# Designing a nanobody against the toxin RelE

The target is RelE, an addiction module toxin from Bacteroidota.

Target sequence: MKYTIKPLSQFMKAAKRLKKRYASFVEDYERLLDSLEANPALGTSLGNNMRKIRMGVVSKGKGKRGGLRVVTYTIIVAIEETHIYLVYIYDKSDQNNVTEAELKEILKRNNLL

Starting nanobody: EVQLLESGGGEVQPGGSLRLSCAASGFTFGLYTMSWYRQAPGKQREWVSTITASGYTYYAESVKGRFTISRDNAKNTLYLQMSSLRAEDTAVYYCAKRERILGDFSREIQIYWGQGTLVTVKP

The two are predicted to dock like this:
């Protein structure tokens, strides 16, 4: 069995902005990937094979409180191969949520719908 | 060659307990994240629990509070203590070694499986 964690284009754009904002971002991102590797069902289900995950930012302060949100999309691409796509990432201080329509548009732009 | 041998499966009544073991060889056990998966008849294999090389533990929501994963690096052995067992826990349980292959912003994980041990919770 193999699975791959891959960021999509809109995730990467948002991640680059957050990296400039938060000095600890790269280390925090690595911890997120370690958590997903350990627990592929991490986060709260949004339906449609998507999940929402809290991601702590050390340079933002006190653990995961008021941290970032990451949306994932999981598909089985082969009998023994699964992809976990990182669809979007956002700062709770910038926006409270993300809509299903926005997430579907990201998936369509990346040829996943 | 990675070898994983599960044992400790069997029949148990609802509410009962079992301890699964996985003897590992062919790699430096203490350096790798290890997991338990299970597969019920007619269903896809599902993740149950993970323990990192440094000892952090993670659980599927369906088993949280009932199952405890642990490791003994001196004995190259992974454990799953199962309690408060239910009919839906009936499955073949697999020991799994997880290996990271690529880095950067993307990550590829290879999973190596044991042969499995059957756990049957009688109705």

The site on RelE comprises a strand from Met1 to Pro7, a helix face bearing Glu30, Leu33, Asp34, Ser35, Glu37 and Ala38, and loop residues Asn39 and Pro40.

All structures here are computer models, and all effects on binding are predicted from them rather than measured. Each step changes the parent sequence, the best nanobody so far. Numbering runs sequentially along each chain, and residues belong to the nanobody unless assigned to RelE.

## Step 1: Y58F + E108D

The starting nanobody cannot be placed reliably on RelE, so its contacts are unknown. What happens when Tyr58 in CDR2 loses its hydroxyl and Glu108 in CDR3 is shortened?

Prediction: Modelled affinity decreases, and the placement remains uncertain.

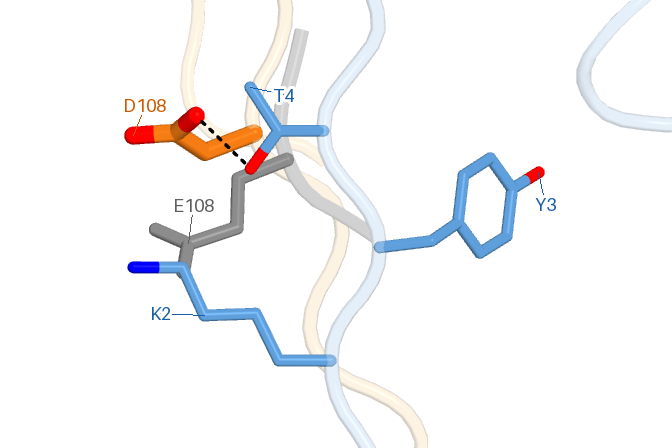
E108D near RelE Lys2, Tyr3 and Thr4, with the old side chain gray, the new one orange and target residues blue. Each close-up shows one of several predicted models, with close polar atoms joined by dashes; the discussion ignores those that don't recur across predictions.

## Step 2: F105N + R107V

What if CDR3 trades aromatic Phe105 for polar asparagine, and charged Arg107 for valine?

Prediction: The pair is predicted to impair binding, with no dependable structure to show why.

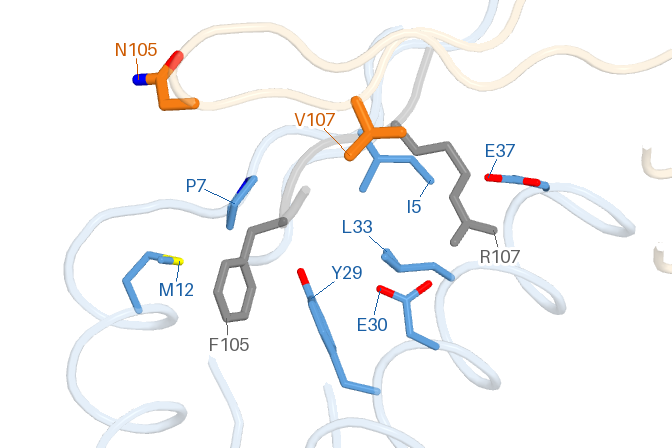
F105N + R107V near RelE Ile5, Met12, Tyr29 and Glu30.

## Step 3: R98S + R100K

In CDR3, Arg98 loses its charge, while Arg100 stays positive as lysine. How does binding respond?

Prediction: Computed affinity falls, and the interface is still unresolved.

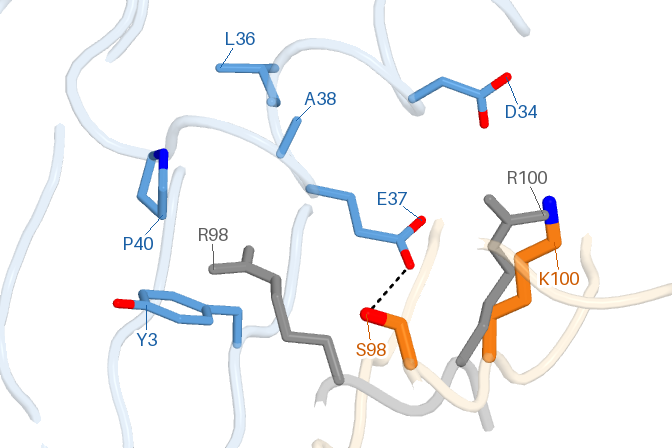
R98S + R100K near RelE Tyr3, Asp34 and Glu37.

## Step 4: R107Y

What does an aromatic ring do in place of Arg107?

Prediction: Predicted affinity decreases. The lost charge may matter, though no reliable contacts confirm this.

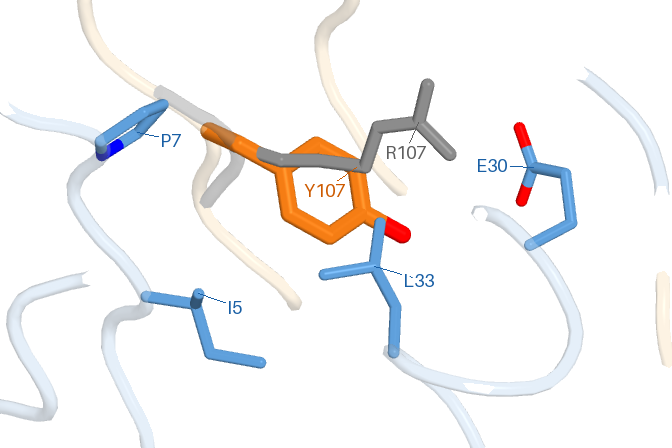
R107Y near RelE Ile5, Glu30 and Leu33, with the old binder overlaid on the new pose.

## Step 5: T50V + R107I

What if Thr50 in CDR2 and Arg107 both become hydrophobic?

Prediction: Binding is expected to weaken, and the nanobody still has no clear position.

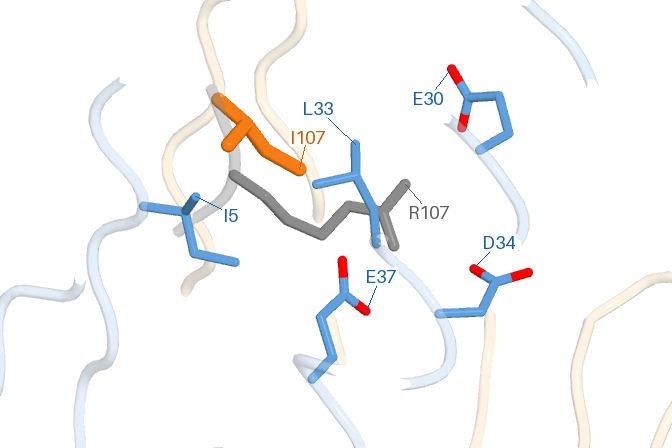
R107I near RelE Glu30, Asp34 and Glu37.

## Step 6: R98S + R107S

How do small, polar serines compare with Arg98 and Arg107?

Prediction: They lower predicted affinity, in a model too uncertain to interpret.

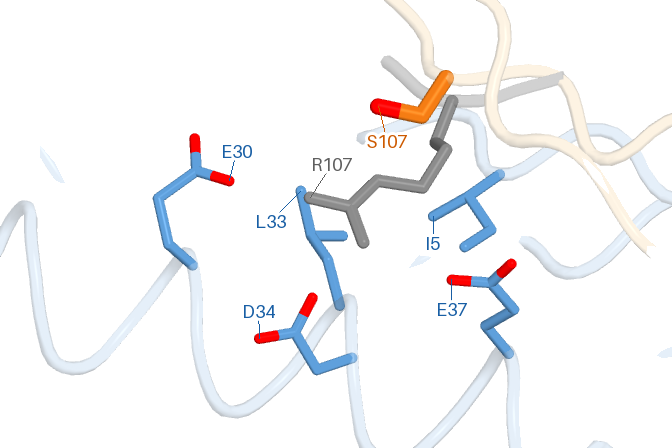
R107S near RelE Glu30, Asp34 and Glu37.

## Step 7: S106L + I109R

Within CDR3, Ser106 becomes hydrophobic and Ile109 becomes charged. What follows?

Prediction: These changes are predicted to impair binding, again without a trustworthy interface.

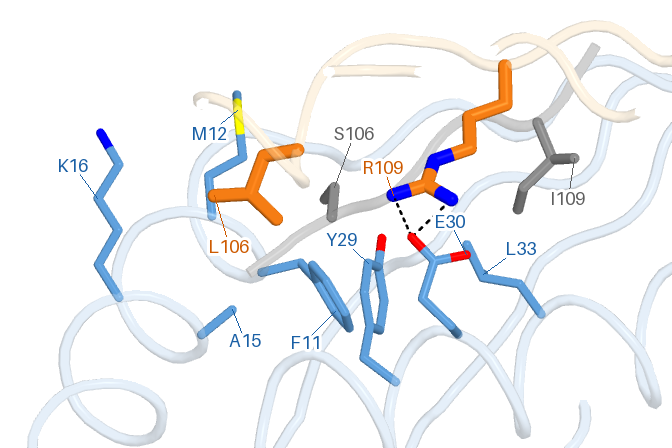
S106L + I109R near RelE Phe11, Met12 and Tyr29, with the old binder overlaid on the new pose.

## Step 8: Y58M + I111Y

What if Tyr58 gives up its ring and Ile111 in CDR3 acquires one?

Prediction: Modelled affinity drops, and the contacts stay undefined. The starting design remains the parent sequence.

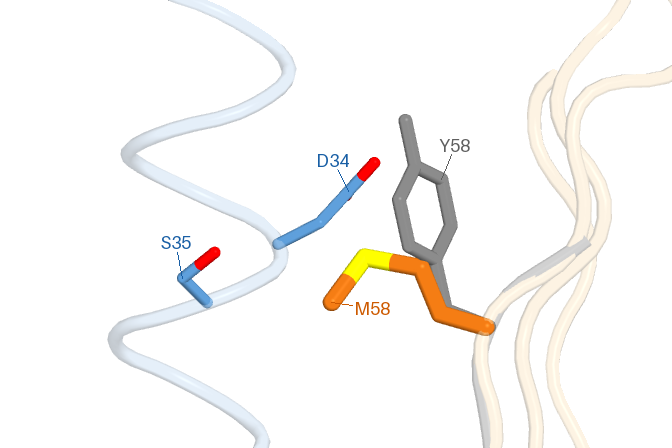
Y58M near RelE Asp34 and Ser35, with the old binder overlaid on the new pose.

## Step 9: R98L + S106I

What if branched hydrophobic residues replace Arg98 and Ser106?

Prediction: Predicted affinity increases, and the nanobody now takes a well-defined position. Leu98 rests against RelE Glu37, and Ile106 against RelE Lys6. Both partners are charged, but their carbon stems offer nonpolar surface, which may explain the gain. Neither change can be credited alone, and both enter the parent sequence.

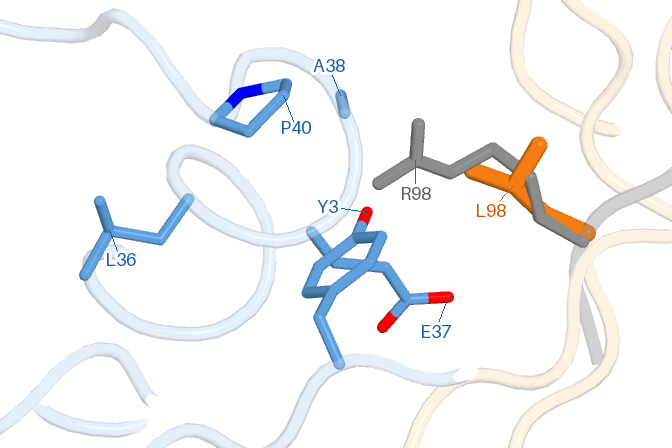
R98L near RelE Tyr3, Leu36 and Glu37.

## Step 10: Y58M + R107L

Tyr58 lies against RelE Ala38. Arg107 forms salt bridges with RelE Glu30, Asp34 and Glu37, contacts RelE Ile5 and Leu33, and shares a backbone hydrogen bond with that Ile5. How do methionine and leucine compare?

Prediction: Computed affinity decreases sharply, and the defined interface is lost. Leucine cannot pair with the acidic helix, a likely cause, although Y58M may contribute.

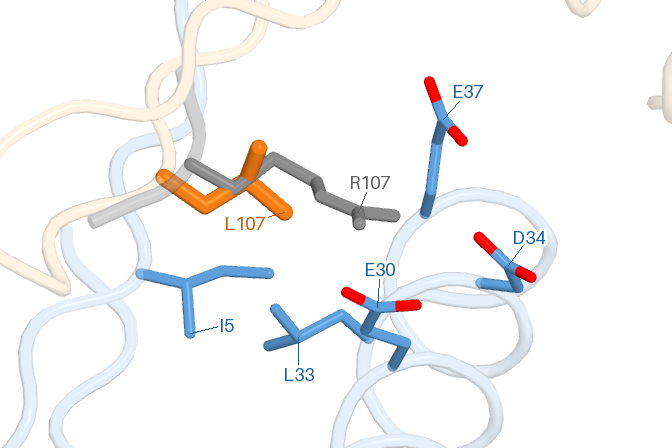
R107L near RelE Glu30, Leu33, Asp34 and Glu37.

## Step 11: R107V

Arg107 links RelE's strand and acidic helix. What if it alone becomes valine?

Prediction: Valine is predicted to impair binding, and the placement becomes unreliable. Valine generally suits strands, so the loss probably reflects arginine's missing charge and reach.

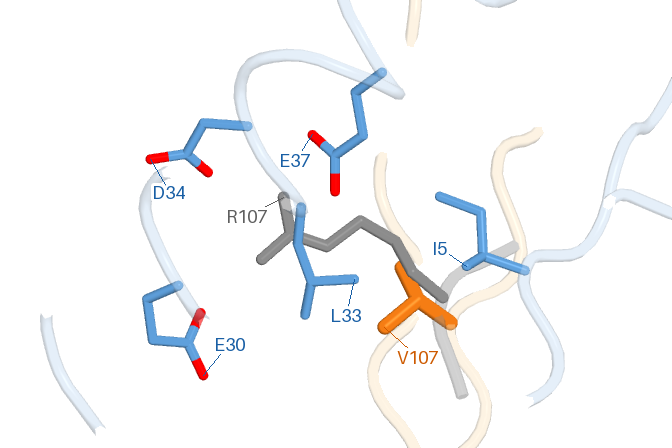
R107V near RelE Ile5, Glu30, Asp34 and Glu37.

## Step 12: T50M + I109Y

Thr50 touches RelE Ala38 and hydrogen-bonds to its backbone. Ile109 contacts RelE Tyr3 and Glu37, pairing backbones with the tyrosine. What do larger residues do here?

Prediction: Predicted affinity falls steeply, leaving no credible binding geometry. Added bulk could crowd either position, and methionine lacks threonine's hydroxyl.

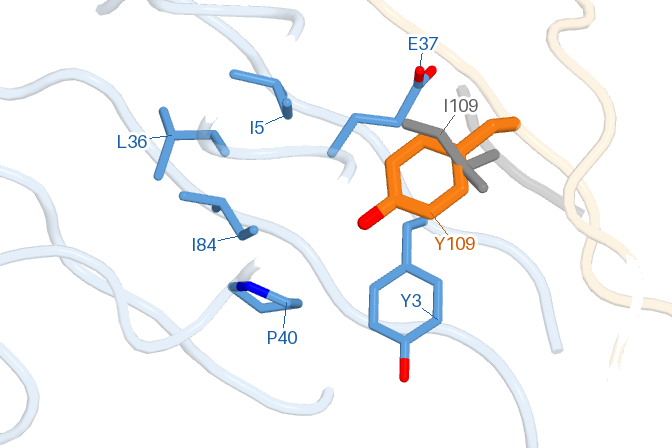
I109Y near RelE Tyr3, Ile5, Leu36 and Glu37.

## Step 13: T50Y

Thr50 hydrogen-bonds to the backbone of RelE Ala38. How does tyrosine, which also has a hydroxyl, fare?

Prediction: It is predicted to impair binding severely, and the model loses its clear orientation. Together with step 12, this suggests that position 50 has room only for a small residue.

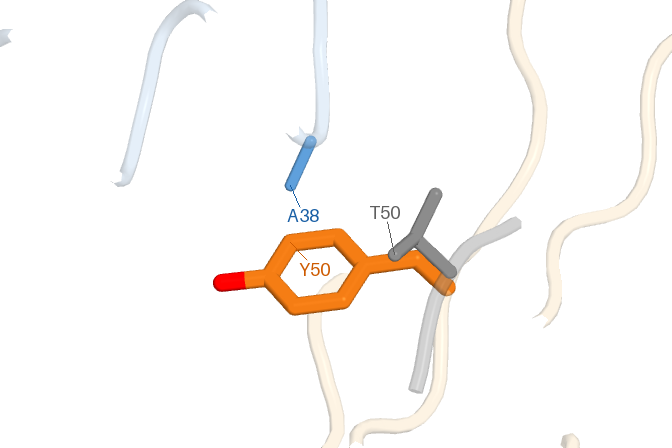
T50Y near RelE Ala38.

## Step 14: F105T + E108T

Phe105 sits against RelE Met12 and Tyr29, with its backbone hydrogen-bonded to the latter. Glu108 only grazes RelE Lys2, Tyr3 and Thr4. What if both become threonine?

Prediction: Predicted affinity increases greatly, and both changes join the parent sequence. Thr108 hydrogen-bonds to RelE Thr4, while Thr105 just brushes RelE Ile5 and Pro7. Elsewhere, Tyr58 gains contact with RelE Ser35, and framework Trp47 loses contact with RelE Pro40. Threonine's preference for extended backbones may help CDR3 lie along the target strand, but the two changes' effects cannot be separated.

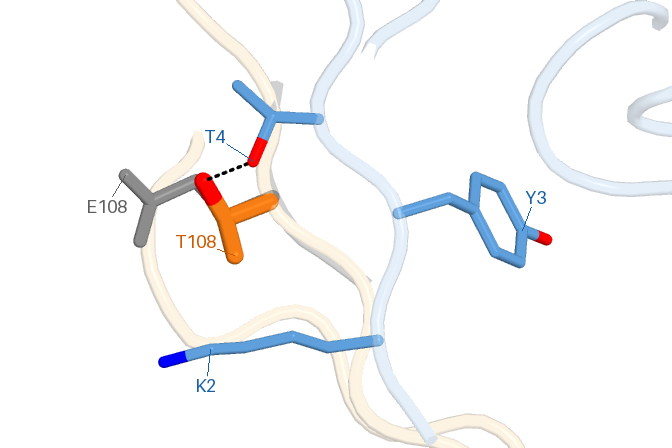
E108T near RelE Lys2, Tyr3 and Thr4.

## Step 15: L98V + I106L

Leu98 now only skims RelE Tyr3 and Glu37, while Ile106 leans on RelE Lys6. What do conservative swaps achieve?

Prediction: Modelled affinity decreases. Val98 keeps the same faint contacts, Leu106 reaches RelE Thr4 as well as Lys6, and Tyr58 leaves RelE Ser35. The contacts give no clear explanation, though leucine may support a strand less well than isoleucine.

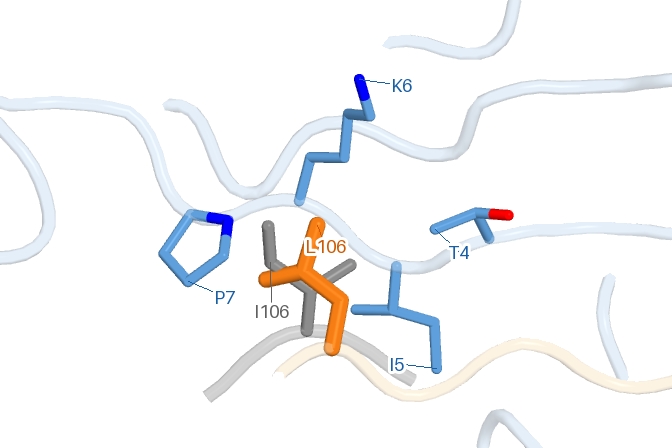
I106L near RelE Thr4, Ile5, Lys6 and Pro7.

## Step 16: R100T

Arg100 makes salt bridges with RelE Asp34 and Glu37. What happens with threonine?

Prediction: The change is expected to impair binding. Thr100 touches and hydrogen-bonds to RelE Glu37, Trp47 regains RelE Pro40, and framework Trp113 meets RelE Met1. These additions apparently do not make up for the lost charge pairing.

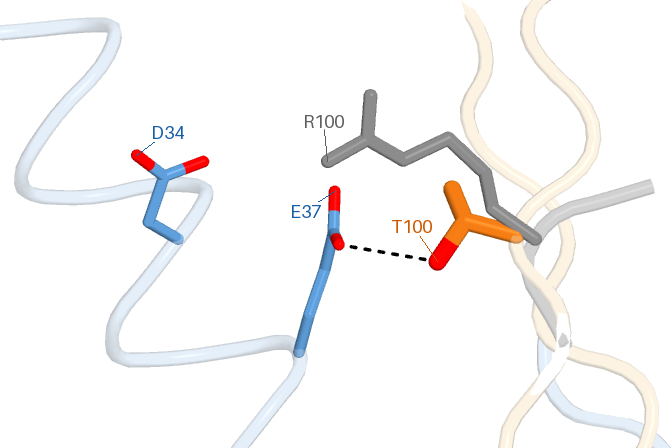
R100T near RelE Asp34 and Glu37.

## Step 17: R100L + I111L

Arg100 pairs with RelE Asp34 and Glu37. Ile111 contacts RelE Met1 and Tyr3, sharing a backbone hydrogen bond with the methionine. What if both become leucine?

Prediction: A large decrease in predicted affinity follows. Leu111 preserves its predecessor's contacts and Trp113 reaches RelE Met1, but Leu100 has only a glancing contact with RelE Glu37. Losing the salt bridges without a replacement hydrogen bond is the likeliest cause, though I111L may add to it.

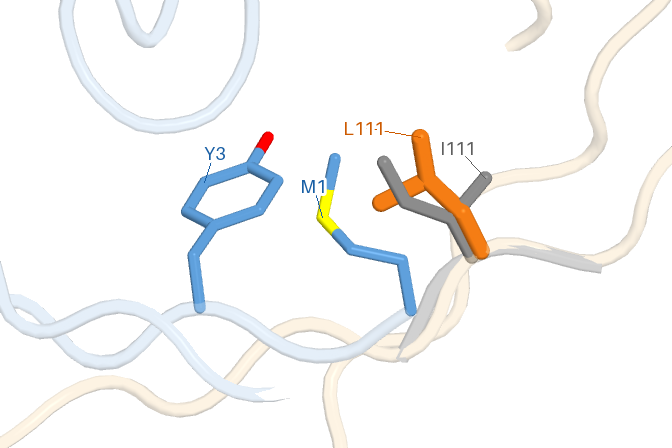
I111L near RelE Met1 and Tyr3.

## Step 18: R107K + I109L

Arg107 engages RelE's acidic helix and Ile5, while Ile109 lies against RelE Tyr3 and Glu37. How do their close chemical relatives perform?

Prediction: Computed affinity decreases greatly, and the complex is no longer reliably modelled. Lysine may be unable to span several acids as arginine's broad guanidinium group does, or leucine may fit the strand pairing poorly.

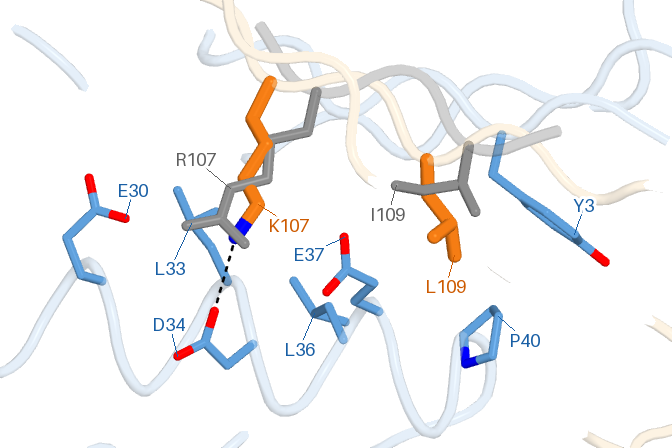
R107K + I109L near RelE Tyr3, Glu30, Asp34 and Glu37.

## Step 19: I111V

Ile111 rests on RelE Met1 and Tyr3 and pairs with the methionine's backbone. What does trimming one carbon do?

Prediction: Valine is predicted to improve binding and is carried forward. It retains those contacts, and Trp113 now touches RelE Met1. That contact also appears in steps 16 and 17, so it does not ensure a gain. A smaller side chain that still branches next to the backbone may simply fit better.

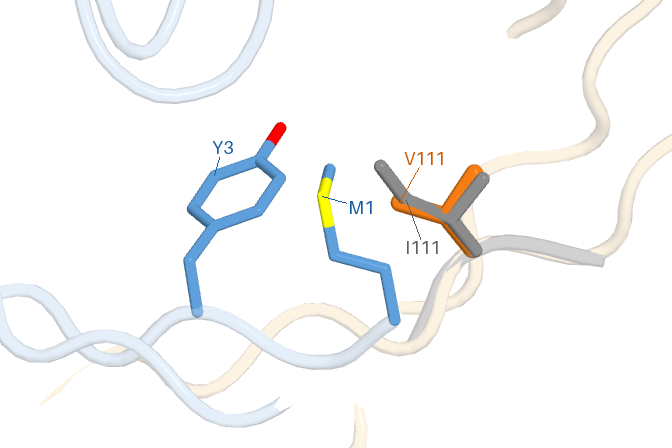
I111V near RelE Met1 and Tyr3.

## The resulting design

The best design carries R98L + F105T + S106I + E108T + I111V. Its interface is modelled with confidence, and its predicted affinity is far above that of the starting nanobody.

Final sequence: EVQLLESGGGEVQPGGSLRLSCAASGFTFGLYTMSWYRQAPGKQREWVSTITASGYTYYAESVKGRFTISRDNAKNTLYLQMSSLRAEDTAVYYCAKLERILGDTIRTIQVYWGQGTLVTVKP

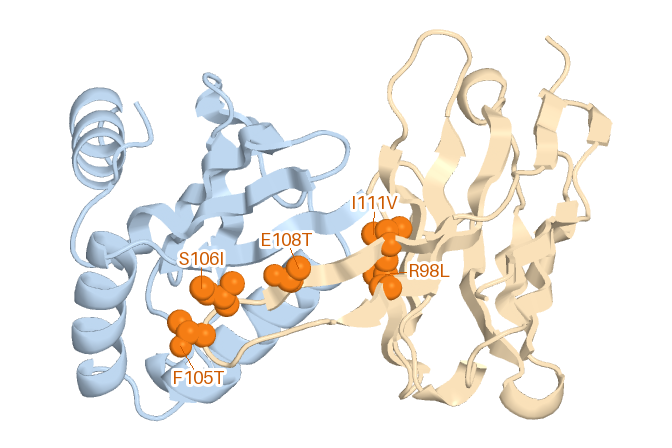
The whole complex, with RelE pale blue, the nanobody pale orange and the side chains that differ from the start as orange spheres.

## What RelE wants from a binder

The predictions favor a CDR3 that runs alongside RelE's first strand, with Arg107, Ile109 and Val111 pairing backbones with RelE Ile5, Tyr3 and Met1, respectively. Beta-branched side chains, which fork next to the backbone, appear to suit this stretch: threonine at 105 and 108, isoleucine at 106 and 109, and valine at 111. Of these, only valine's benefit is shown by a single change.

Facing the acidic helix, the models favor arginine at 100 and 107. Leu98 arrives with a predicted gain but is not among the final contacts, so its role is uncertain. Around RelE Ala38, Trp47, Thr50 and Tyr58 complete the interface, and a small polar residue seems preferred at 50.

The predictions argue against neutral residues at 100 or 107 and against bulk at 50. On the weaker evidence of paired changes, they also discourage lysine at 107, tyrosine at 109, and leucine at 106, 109 or 111.